# Antibody Fv variants against a bacterial acylphosphatase-like domain-containing protein

The target is an acylphosphatase-like domain-containing protein from bacteria.

Target sequence: MVKIVGSFEVNDWVHWKKTFDAHSEAREKANIKSIYVGNELENNNKVHIVMETPEVDTMQKFMQEPLNQELIKQSGHKQETTIMVACSD

Starting Fv, numbered sequentially along each chain: VH: EVQLVQSGAEVKKPGASVKVSCKASGYTFTKHDIHWVRQAPGQGLEWIGGINPASGKPFYRRKFQGRVTMTADTSTSTVYMELSSLRSEDTAVYYCARFYHFDRTLGYWGQGTLVTVSS VL: DVQVTQSPSSLSASVGDRVTITCRSSESIYASEVGDALSWYLHKPGKAPQLLIYEASKRASGVPDRFSGSGSGTDFTLTISSLQPEDFATYYCQQSYKLPFTFGQGTKVEIK

Folding the sequences together gives this model.
Amino acid sequence: MVKIVGSFEVNDWVHWKKTFDAHSEAREKANIKSIYVGNELENNNKVHIVMETPEVDTMQKFMQEPLNQELIKQSGHKQETTIMVACSD
Amino acid sequence: EVQLVQSGAEVKKPGASVKVSCKASGYTFTKHDIHWVRQAPGQGLEWIGGINPASGKPFYRRKFQGRVTMTADTSTSTVYMELSSLRSEDTAVYYCARFYHFDRTLGYWGQGTLVTVSS
Amino acid sequence: DVQVTQSPSSLSASVGDRVTITCRSSESIYASEVGDALSWYLHKPGKAPQLLIYEASKRASGVPDRFSGSGSGTDFTLTISSLQPEDFATYYCQQSYKLPFTFGQGTKVEIK
Repeated sequence: MVKIVGSFEVNDWVHWKKTFDAHSEAREKANIKSIYVGNELENNNKVHIVMETPEVDTMQKFMQEPLNQELIKQSGHKQETTIMVACSD
Repeated sequence: EVQLVQSGAEVKKPGASVKVSCKASGYTFTKHDIHWVRQAPGQGLEWIGGINPASGKPFYRRKFQGRVTMTADTSTSTVYMELSSLRSEDTAVYYCARFYHFDRTLGYWGQGTLVTVSS
Repeated sequence: DVQVTQSPSSLSASVGDRVTITCRSSESIYASEVGDALSWYLHKPGKAPQLLIYEASKRASGVPDRFSGSGSGTDFTLTISSLQPEDFATYYCQQSYKLPFTFGQGTKVEIK
């Protein structure tokens, strides 16, 4: 298992979080476990995540799937702002 | 138990609109999309679109864009599909079905609603 | 859009026969989290469609062992190993790889 540490901007935190939480079963199927999901205290629309995944590229492959891309677009995730780094346990 | 109960049959004139309801029970309404599928007499199954009840955002097959409106009422756990500018080829049985993201399946279906469009 | 095409459009068979229905997609429908996003449904007049197979080869709960699915990528098969009286119906494949979801045109299995 690896840790994926990332950050990105969203249009609206409340809407993004609802969409993210509603999609938990698809992440579960992909063996993506949410360790931490939150926003910056002084910038509510800047999201920080820590995920645990079986492979370094699991999160990238999951996000690239066409059906998941539609859900990401609906969430208001600003994809061009995304930073993700694979980290040790 | 998961149940989807649809409104009753409708008879409409060409040019009218129809609004079909689909009441969900037995699961957390906002956790699953509701999709709509129809079957015209002698034809196959045709996917129309669906709606995410959590966001309230629908998605439609291009052929229906501009004529179909899907909405969700979380207070009653009910989805509505409205089809406008009805034509005779819109005569069909309309089904709602729950989409399960884990398997990407339509495992639970409503009983169907016959919409007849005739002069 | 992903097109899915079934073959044959109809067939006649007797109870006990092995029946094979094919489905071909216009592009790969392999998704990393589910594998091949191909489902098979059974539909009888006056009834709602019934899920038989999902992820190309997984049998839905309560579906008899005589139903099996196979294939990958773009070519998929539903097999009924020994046709029973209740299996006379129309069968549909469906891709759920990307929107819009699409059904095959259907295969009507009739009694000979």

All structures here are computed models, and every binding outcome is a prediction drawn from them rather than a measurement.

## Trial 1: heavy Phe102Val + light Ala31Tyr

Heavy Phe102Val + light Ala31Tyr gives a predicted loss against the starting design, which remains the current lead. In CDR-H3, Phe102 lies against target Glu25 and Lys29, whereas valine meets Glu25 and Ala26 and holds Lys29 through a backbone hydrogen bond. In CDR-L1, Tyr31 rests on target Glu65, which alanine only grazes, but light Ser32 loses a hydrogen bond to that glutamate and light Glu33 leaves target Phe62. Either the missing ring or a crowded CDR-L1 could be responsible.

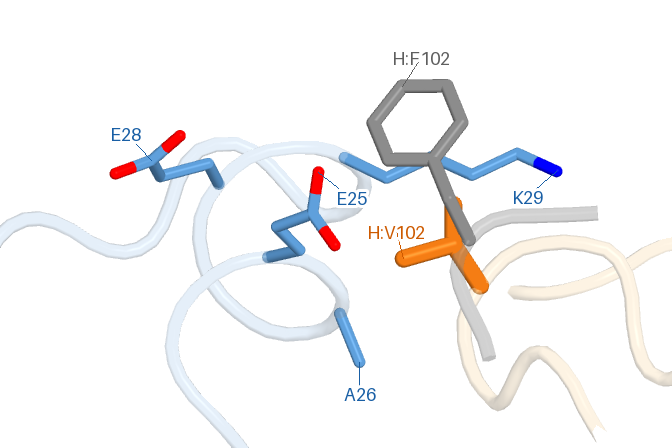
Heavy Phe102Val with target Glu25, Ala26, Glu28 and Lys29, showing the old side chain in gray, the new one in orange and target residues in blue. Each close-up shows one of several predicted models, with close polar atoms joined by dashes; a bond that most other predictions lack is treated as absent in the text.

## Trial 2: light Val34Tyr

With light Val34Tyr, the Fv is far less likely to bind, by the model. This CDR-L1 valine sits against target Lys29. The variant cannot be placed reliably on the target, so its contacts are unknown, but a space that suits a small branched side chain may be too tight for tyrosine.

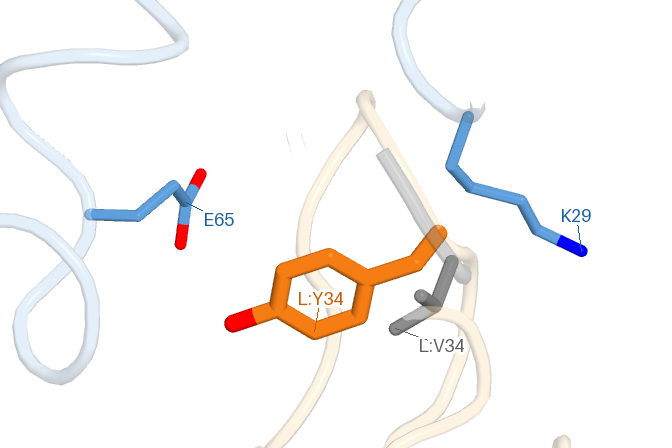
Light Val34Tyr, overlaid on the current lead's pose, with target Lys29 and Glu65.

## Trial 3: light Ala31Ser + light Tyr97Lys

Light Ala31Ser + light Tyr97Lys comes out as a predicted loss. Ser31 adds a hydrogen bond to target Glu65, and Lys97 in CDR-L3 still touches target Pro66, as the tyrosine does. Heavy Arg104 gains a salt bridge to target Glu65, while heavy Asp103 loses one to target Lys29. A flexible lysine may cover proline less well than a flat ring does, though this trial cannot separate the two substitutions.

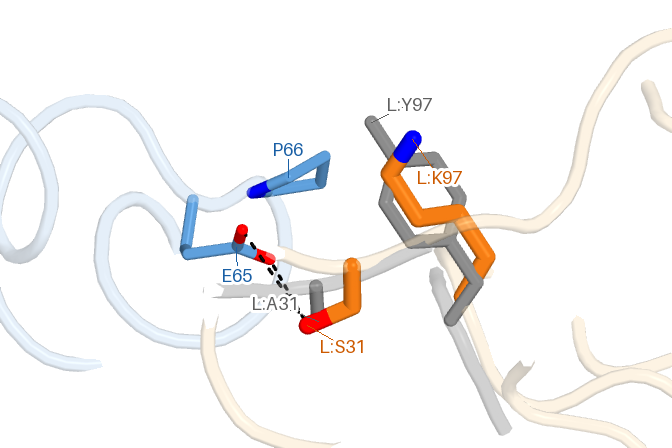
Light Ala31Ser + light Tyr97Lys beside target Glu65 and Pro66.

## Trial 4: heavy Phe102Gly

Heavy Phe102Gly causes a large predicted loss. It removes the ring that covers target Glu25 and Lys29, and no dependable complex emerges. Both target residues have nonpolar carbons behind their charged tips, and the ring probably shields these from water. Glycine may also loosen CDR-H3.

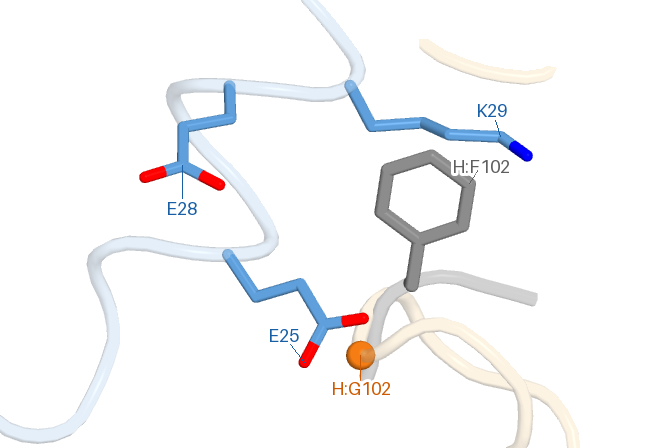
Heavy Phe102Gly with target Glu25, Glu28 and Lys29.

## Trial 5: heavy Phe99Trp + heavy Asp103Pro

The model rates heavy Phe99Trp + heavy Asp103Pro far less likely to bind. In the current lead, Phe99 contacts target Leu67 and Asp103 forms a salt bridge with target Lys29, while the variant has no settled binding position. The larger indole could crowd the leucine, or proline could bend the CDR-H3 backbone out of shape.

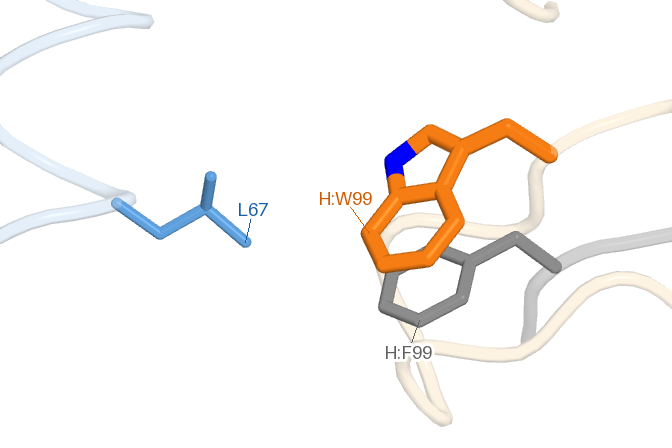
Heavy Phe99Trp next to target Leu67.

## Trial 6: light Phe101Val

Light Phe101Val leaves predicted binding essentially unchanged and is not carried forward. The CDR-L3 phenylalanine reaches target Leu67, whereas valine makes no consistent target contact. The salt bridge from heavy Asp103 to target Lys29 also disappears, which suggests that neither interaction is essential.

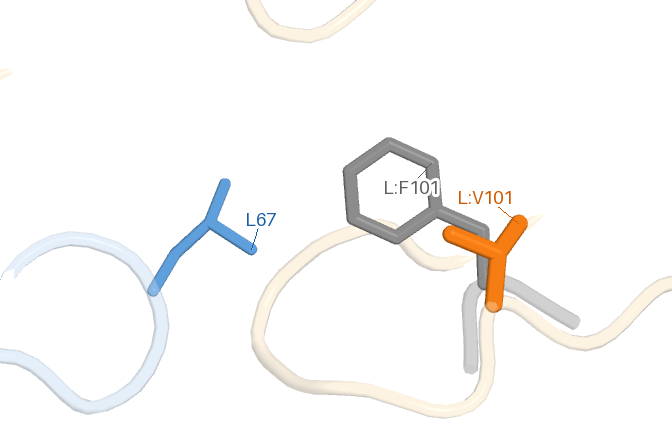
Light Phe101Val next to target Leu67.

## Trial 7: light Ser32Tyr + light Glu55Gln

A large predicted loss follows light Ser32Tyr + light Glu55Gln. Ser32 hydrogen-bonds to target Glu65 through both backbone and side chain, and Glu55 in CDR-L2 pairs with target Lys29. The variant yields no trustworthy complex. Tyrosine is probably too long to reproduce serine's geometry, and glutamine lacks the charge for a salt bridge, so either could contribute.

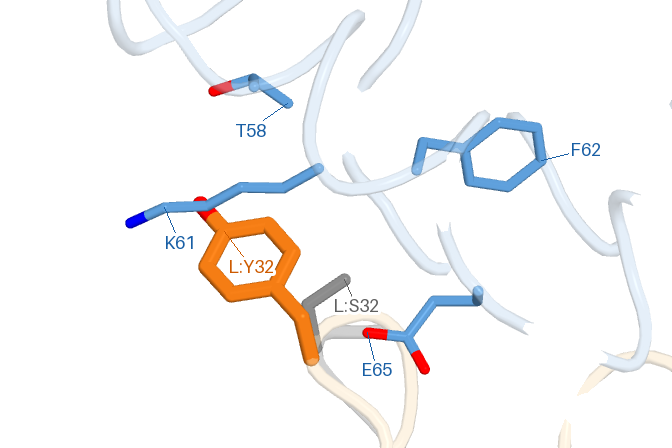
Light Ser32Tyr, superimposed on the current lead's pose, with target Thr58, Lys61, Phe62 and Glu65.

## Trial 8: heavy Lys57Tyr

Heavy Lys57Tyr brings a predicted gain, and the variant becomes the current lead. The CDR-H2 lysine only brushes target His15 and Gln74, while tyrosine settles against Gln74. A rigid ring plausibly offers the glutamine a broader, steadier surface than a mobile lysine can. The gain comes even though heavy Asp103 again loses its salt bridge to target Lys29.

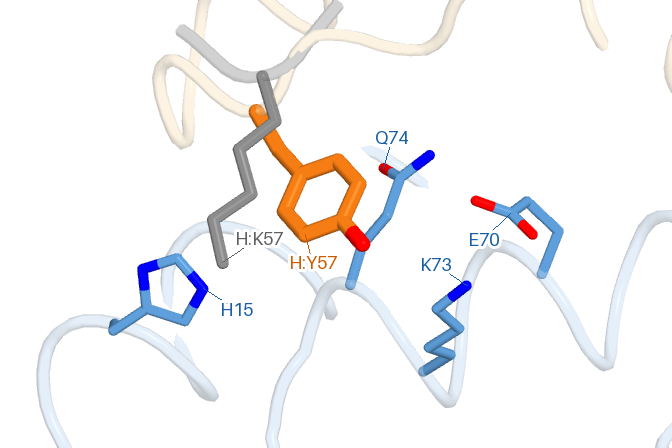
Heavy Lys57Tyr among target His15, Glu70, Lys73 and Gln74.

## Trial 9: heavy Ser55Thr + light Phe101Tyr

Heavy Ser55Thr + light Phe101Tyr makes the Fv far less likely to bind, by the model. In CDR-H2, Thr55 makes fuller contact with target His15 and Thr19 than serine does. However, light Tyr101 hardly reaches target Leu67, and light Leu99 loses that leucine too. Since valine is tolerated at light 101, lost ring contact alone is a poor explanation. The added hydroxyl may disturb CDR-L3, although the threonine cannot be ruled out.

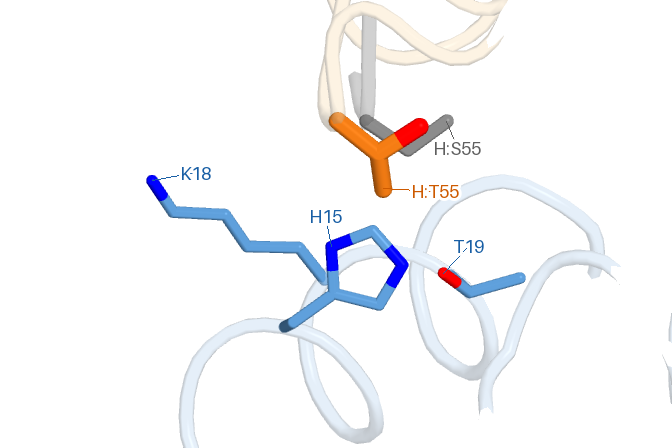
Heavy Ser55Thr with target His15, Lys18 and Thr19.

## Trial 10: heavy Phe102Gly

Heavy Phe102Gly, now in the presence of heavy Tyr57, is again a large predicted loss. The ring's contacts with target Glu25, Glu28 and Lys29 give way to a backbone hydrogen bond to Glu25. Its neighbors also let go, with heavy Tyr100 leaving target Glu25 and heavy His101 leaving target Leu71, so the ring seems to position this stretch of CDR-H3. The returning salt bridge from heavy Asp103 to target Lys29 does not compensate.

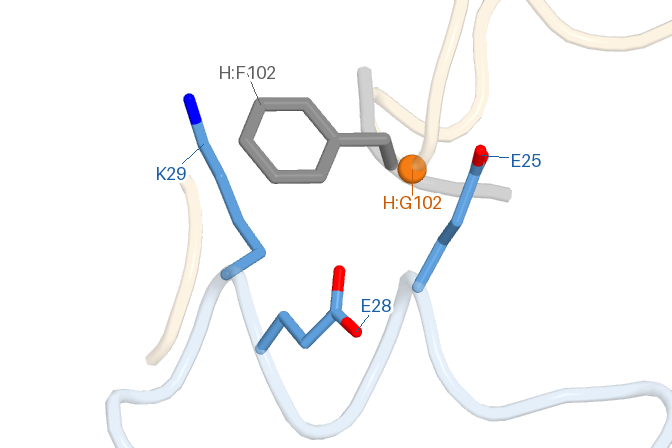
Heavy Phe102Gly facing target Glu25, Glu28 and Lys29.

## Trial 11: light Tyr97Asn

By the model, light Tyr97Asn is less likely to bind than the current lead. Tyrosine lies against target Pro66, whereas asparagine merely skims target Glu65, Pro66 and Leu67. Aromatic faces pair well with proline rings, and a short polar amide probably cannot supply the same surface.

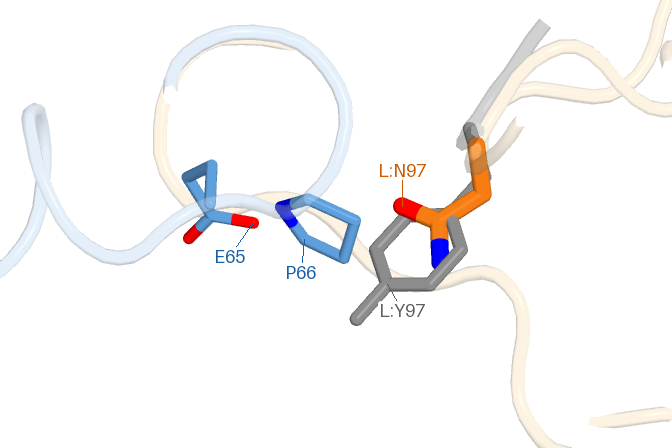
Light Tyr97Asn beside target Glu65 and Pro66.

## Trial 12: heavy Tyr57Lys + light Tyr97Met

Heavy Tyr57Lys + light Tyr97Met produces a large predicted loss. The rings on target Gln74 and Pro66 are both removed, and the Fv's placement becomes uncertain. This variant differs from the starting design only by light Met97, and that design does form a modeled interface. Methionine therefore looks like a poor replacement for the ring, despite being hydrophobic.

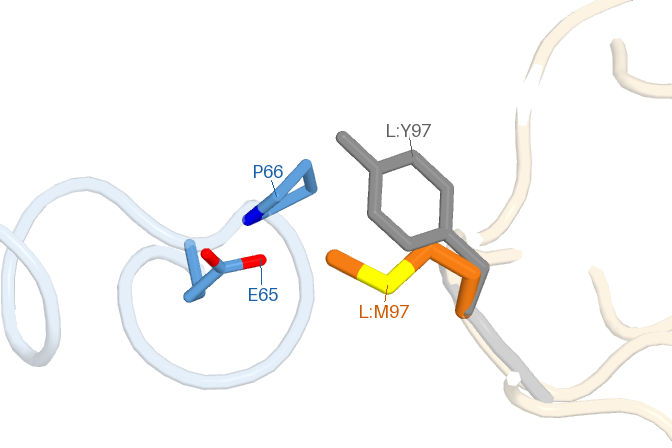
Light Tyr97Met, overlaid on the current lead's pose, with target Glu65 and Pro66.

## Trial 13: heavy His32Arg + light Ala31Glu

With heavy His32Arg + light Ala31Glu, binding is far less likely, by the model. His32 in CDR-H1 sits at the fringe of target Glu25, and Ala31 at the fringe of target Glu65. These faint contacts do not explain the result, and the variant has no reliable structure on the target. Repulsion between light Glu31 and target Glu65 is one possibility, and arginine's bulk is another.

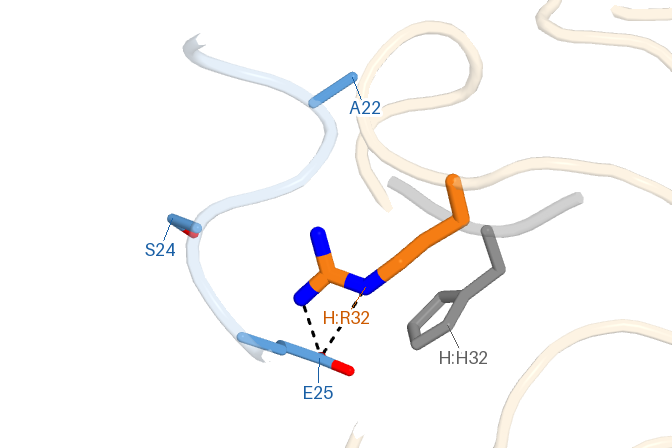
Heavy His32Arg near target Ala22, Ser24 and Glu25.

## Trial 14: heavy Tyr57Lys + light Glu33Leu

Heavy Tyr57Lys + light Glu33Leu results in a large predicted loss. Heavy Tyr57 contacts target Gln74, while light Glu33 lies against target Lys29, Ala30 and Phe62 and hydrogen-bonds to target Asn68. The variant, which amounts to the starting design with light Leu33, finds no convincing fit. Leucine removes a like charge near target Glu65, but the glutamate's hydrogen bond or shape apparently matters more.

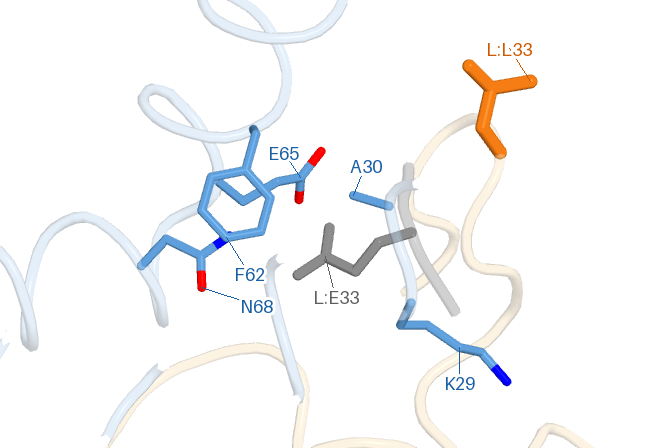
Light Glu33Leu, placed on the current lead's pose, with target Lys29, Ala30, Phe62, Glu65 and Asn68.

## Trial 15: heavy Ser55Ile + heavy Arg104Tyr

Heavy Ser55Ile + heavy Arg104Tyr is more likely to bind, by the model, and both substitutions join the current lead. Where serine only grazes target His15 and Thr19, Ile55 nestles against target His15 and Gln74. In CDR-H3, Tyr104 keeps arginine's contact with target Leu67, while elsewhere light Val34 slips off target Lys29. Isoleucine may fill spare room and an uncharged ring may suit leucine better, but neither can be credited alone.

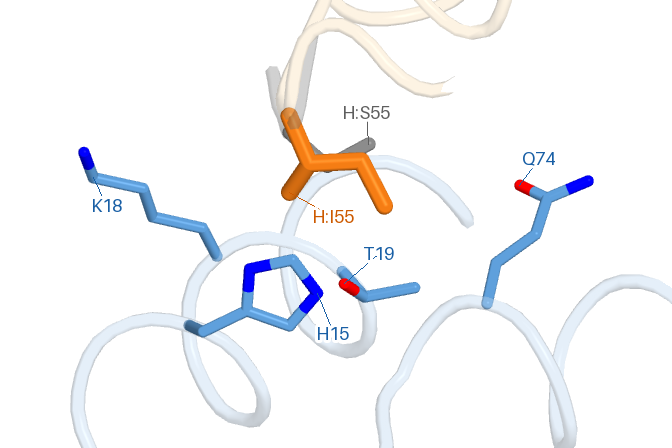
Heavy Ser55Ile among target His15, Lys18, Thr19 and Gln74.

## Trial 16: heavy Tyr100Ser

Heavy Tyr100Ser gives a predicted gain and is kept. In the current lead this CDR-H3 tyrosine has only marginal contact with target Glu25, and the same is true of serine. Elsewhere, heavy Lys31 gains a hydrogen bond to target Ser24, while heavy His101 loses its contact with target Leu67 and its hydrogen bond to target Asn68. Removing an underused ring may let the loops resettle, though the contacts do not clearly explain the gain.

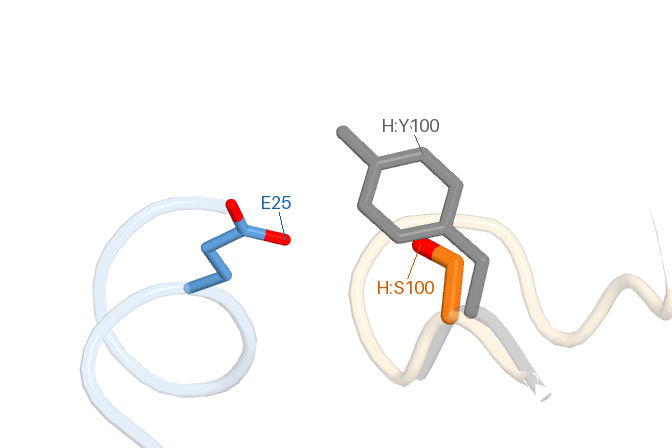
Heavy Tyr100Ser next to target Glu25.

## Heavy Ser55Ile + Lys57Tyr + Tyr100Ser + Arg104Tyr

The best design overall carries these four heavy-chain substitutions with an unchanged light chain. By the model, it is far more likely to bind than the starting design, and its interface is predicted with confidence.

Final Fv: VH: EVQLVQSGAEVKKPGASVKVSCKASGYTFTKHDIHWVRQAPGQGLEWIGGINPAIGYPFYRRKFQGRVTMTADTSTSTVYMELSSLRSEDTAVYYCARFSHFDYTLGYWGQGTLVTVSS VL: DVQVTQSPSSLSASVGDRVTITCRSSESIYASEVGDALSWYLHKPGKAPQLLIYEASKRASGVPDRFSGSGSGTDFTLTISSLQPEDFATYYCQQSYKLPFTFGQGTKVEIK

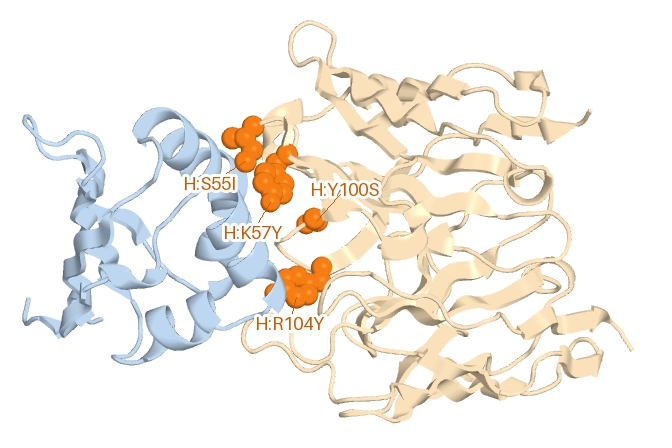
The whole final complex, with the target in pale blue, the Fv in pale orange and side chains that differ from the start as orange spheres.

The predictions favor aromatic rings laid over the target's exposed helical side chains. The best supported are heavy Phe102 on target Glu25, Glu28 and Lys29, light Tyr97 on target Pro66, and heavy Tyr57 on target Gln74. Heavy Ile55 and Tyr104 are favored as a pair, the latter joining heavy Phe99 and light Leu99 around target Leu67. Rings are not needed everywhere: serine does better at heavy 100, and valine is tolerated at light 101.

The favored polar contacts are light Ser32 with target Glu65, light Glu33 with target Asn68, and light Glu55 with target Lys29, although Ser32 and Glu55 are only tested together. The salt bridge from heavy Asp103 appears dispensable.

The predictions argue against shrinking heavy 102, giving up the ring at light 97, or placing leucine at light 33 or tyrosine at light 34. Every variant that alters CDR-L1 shows a predicted loss, mostly alongside another substitution, so they favor leaving that loop as it is.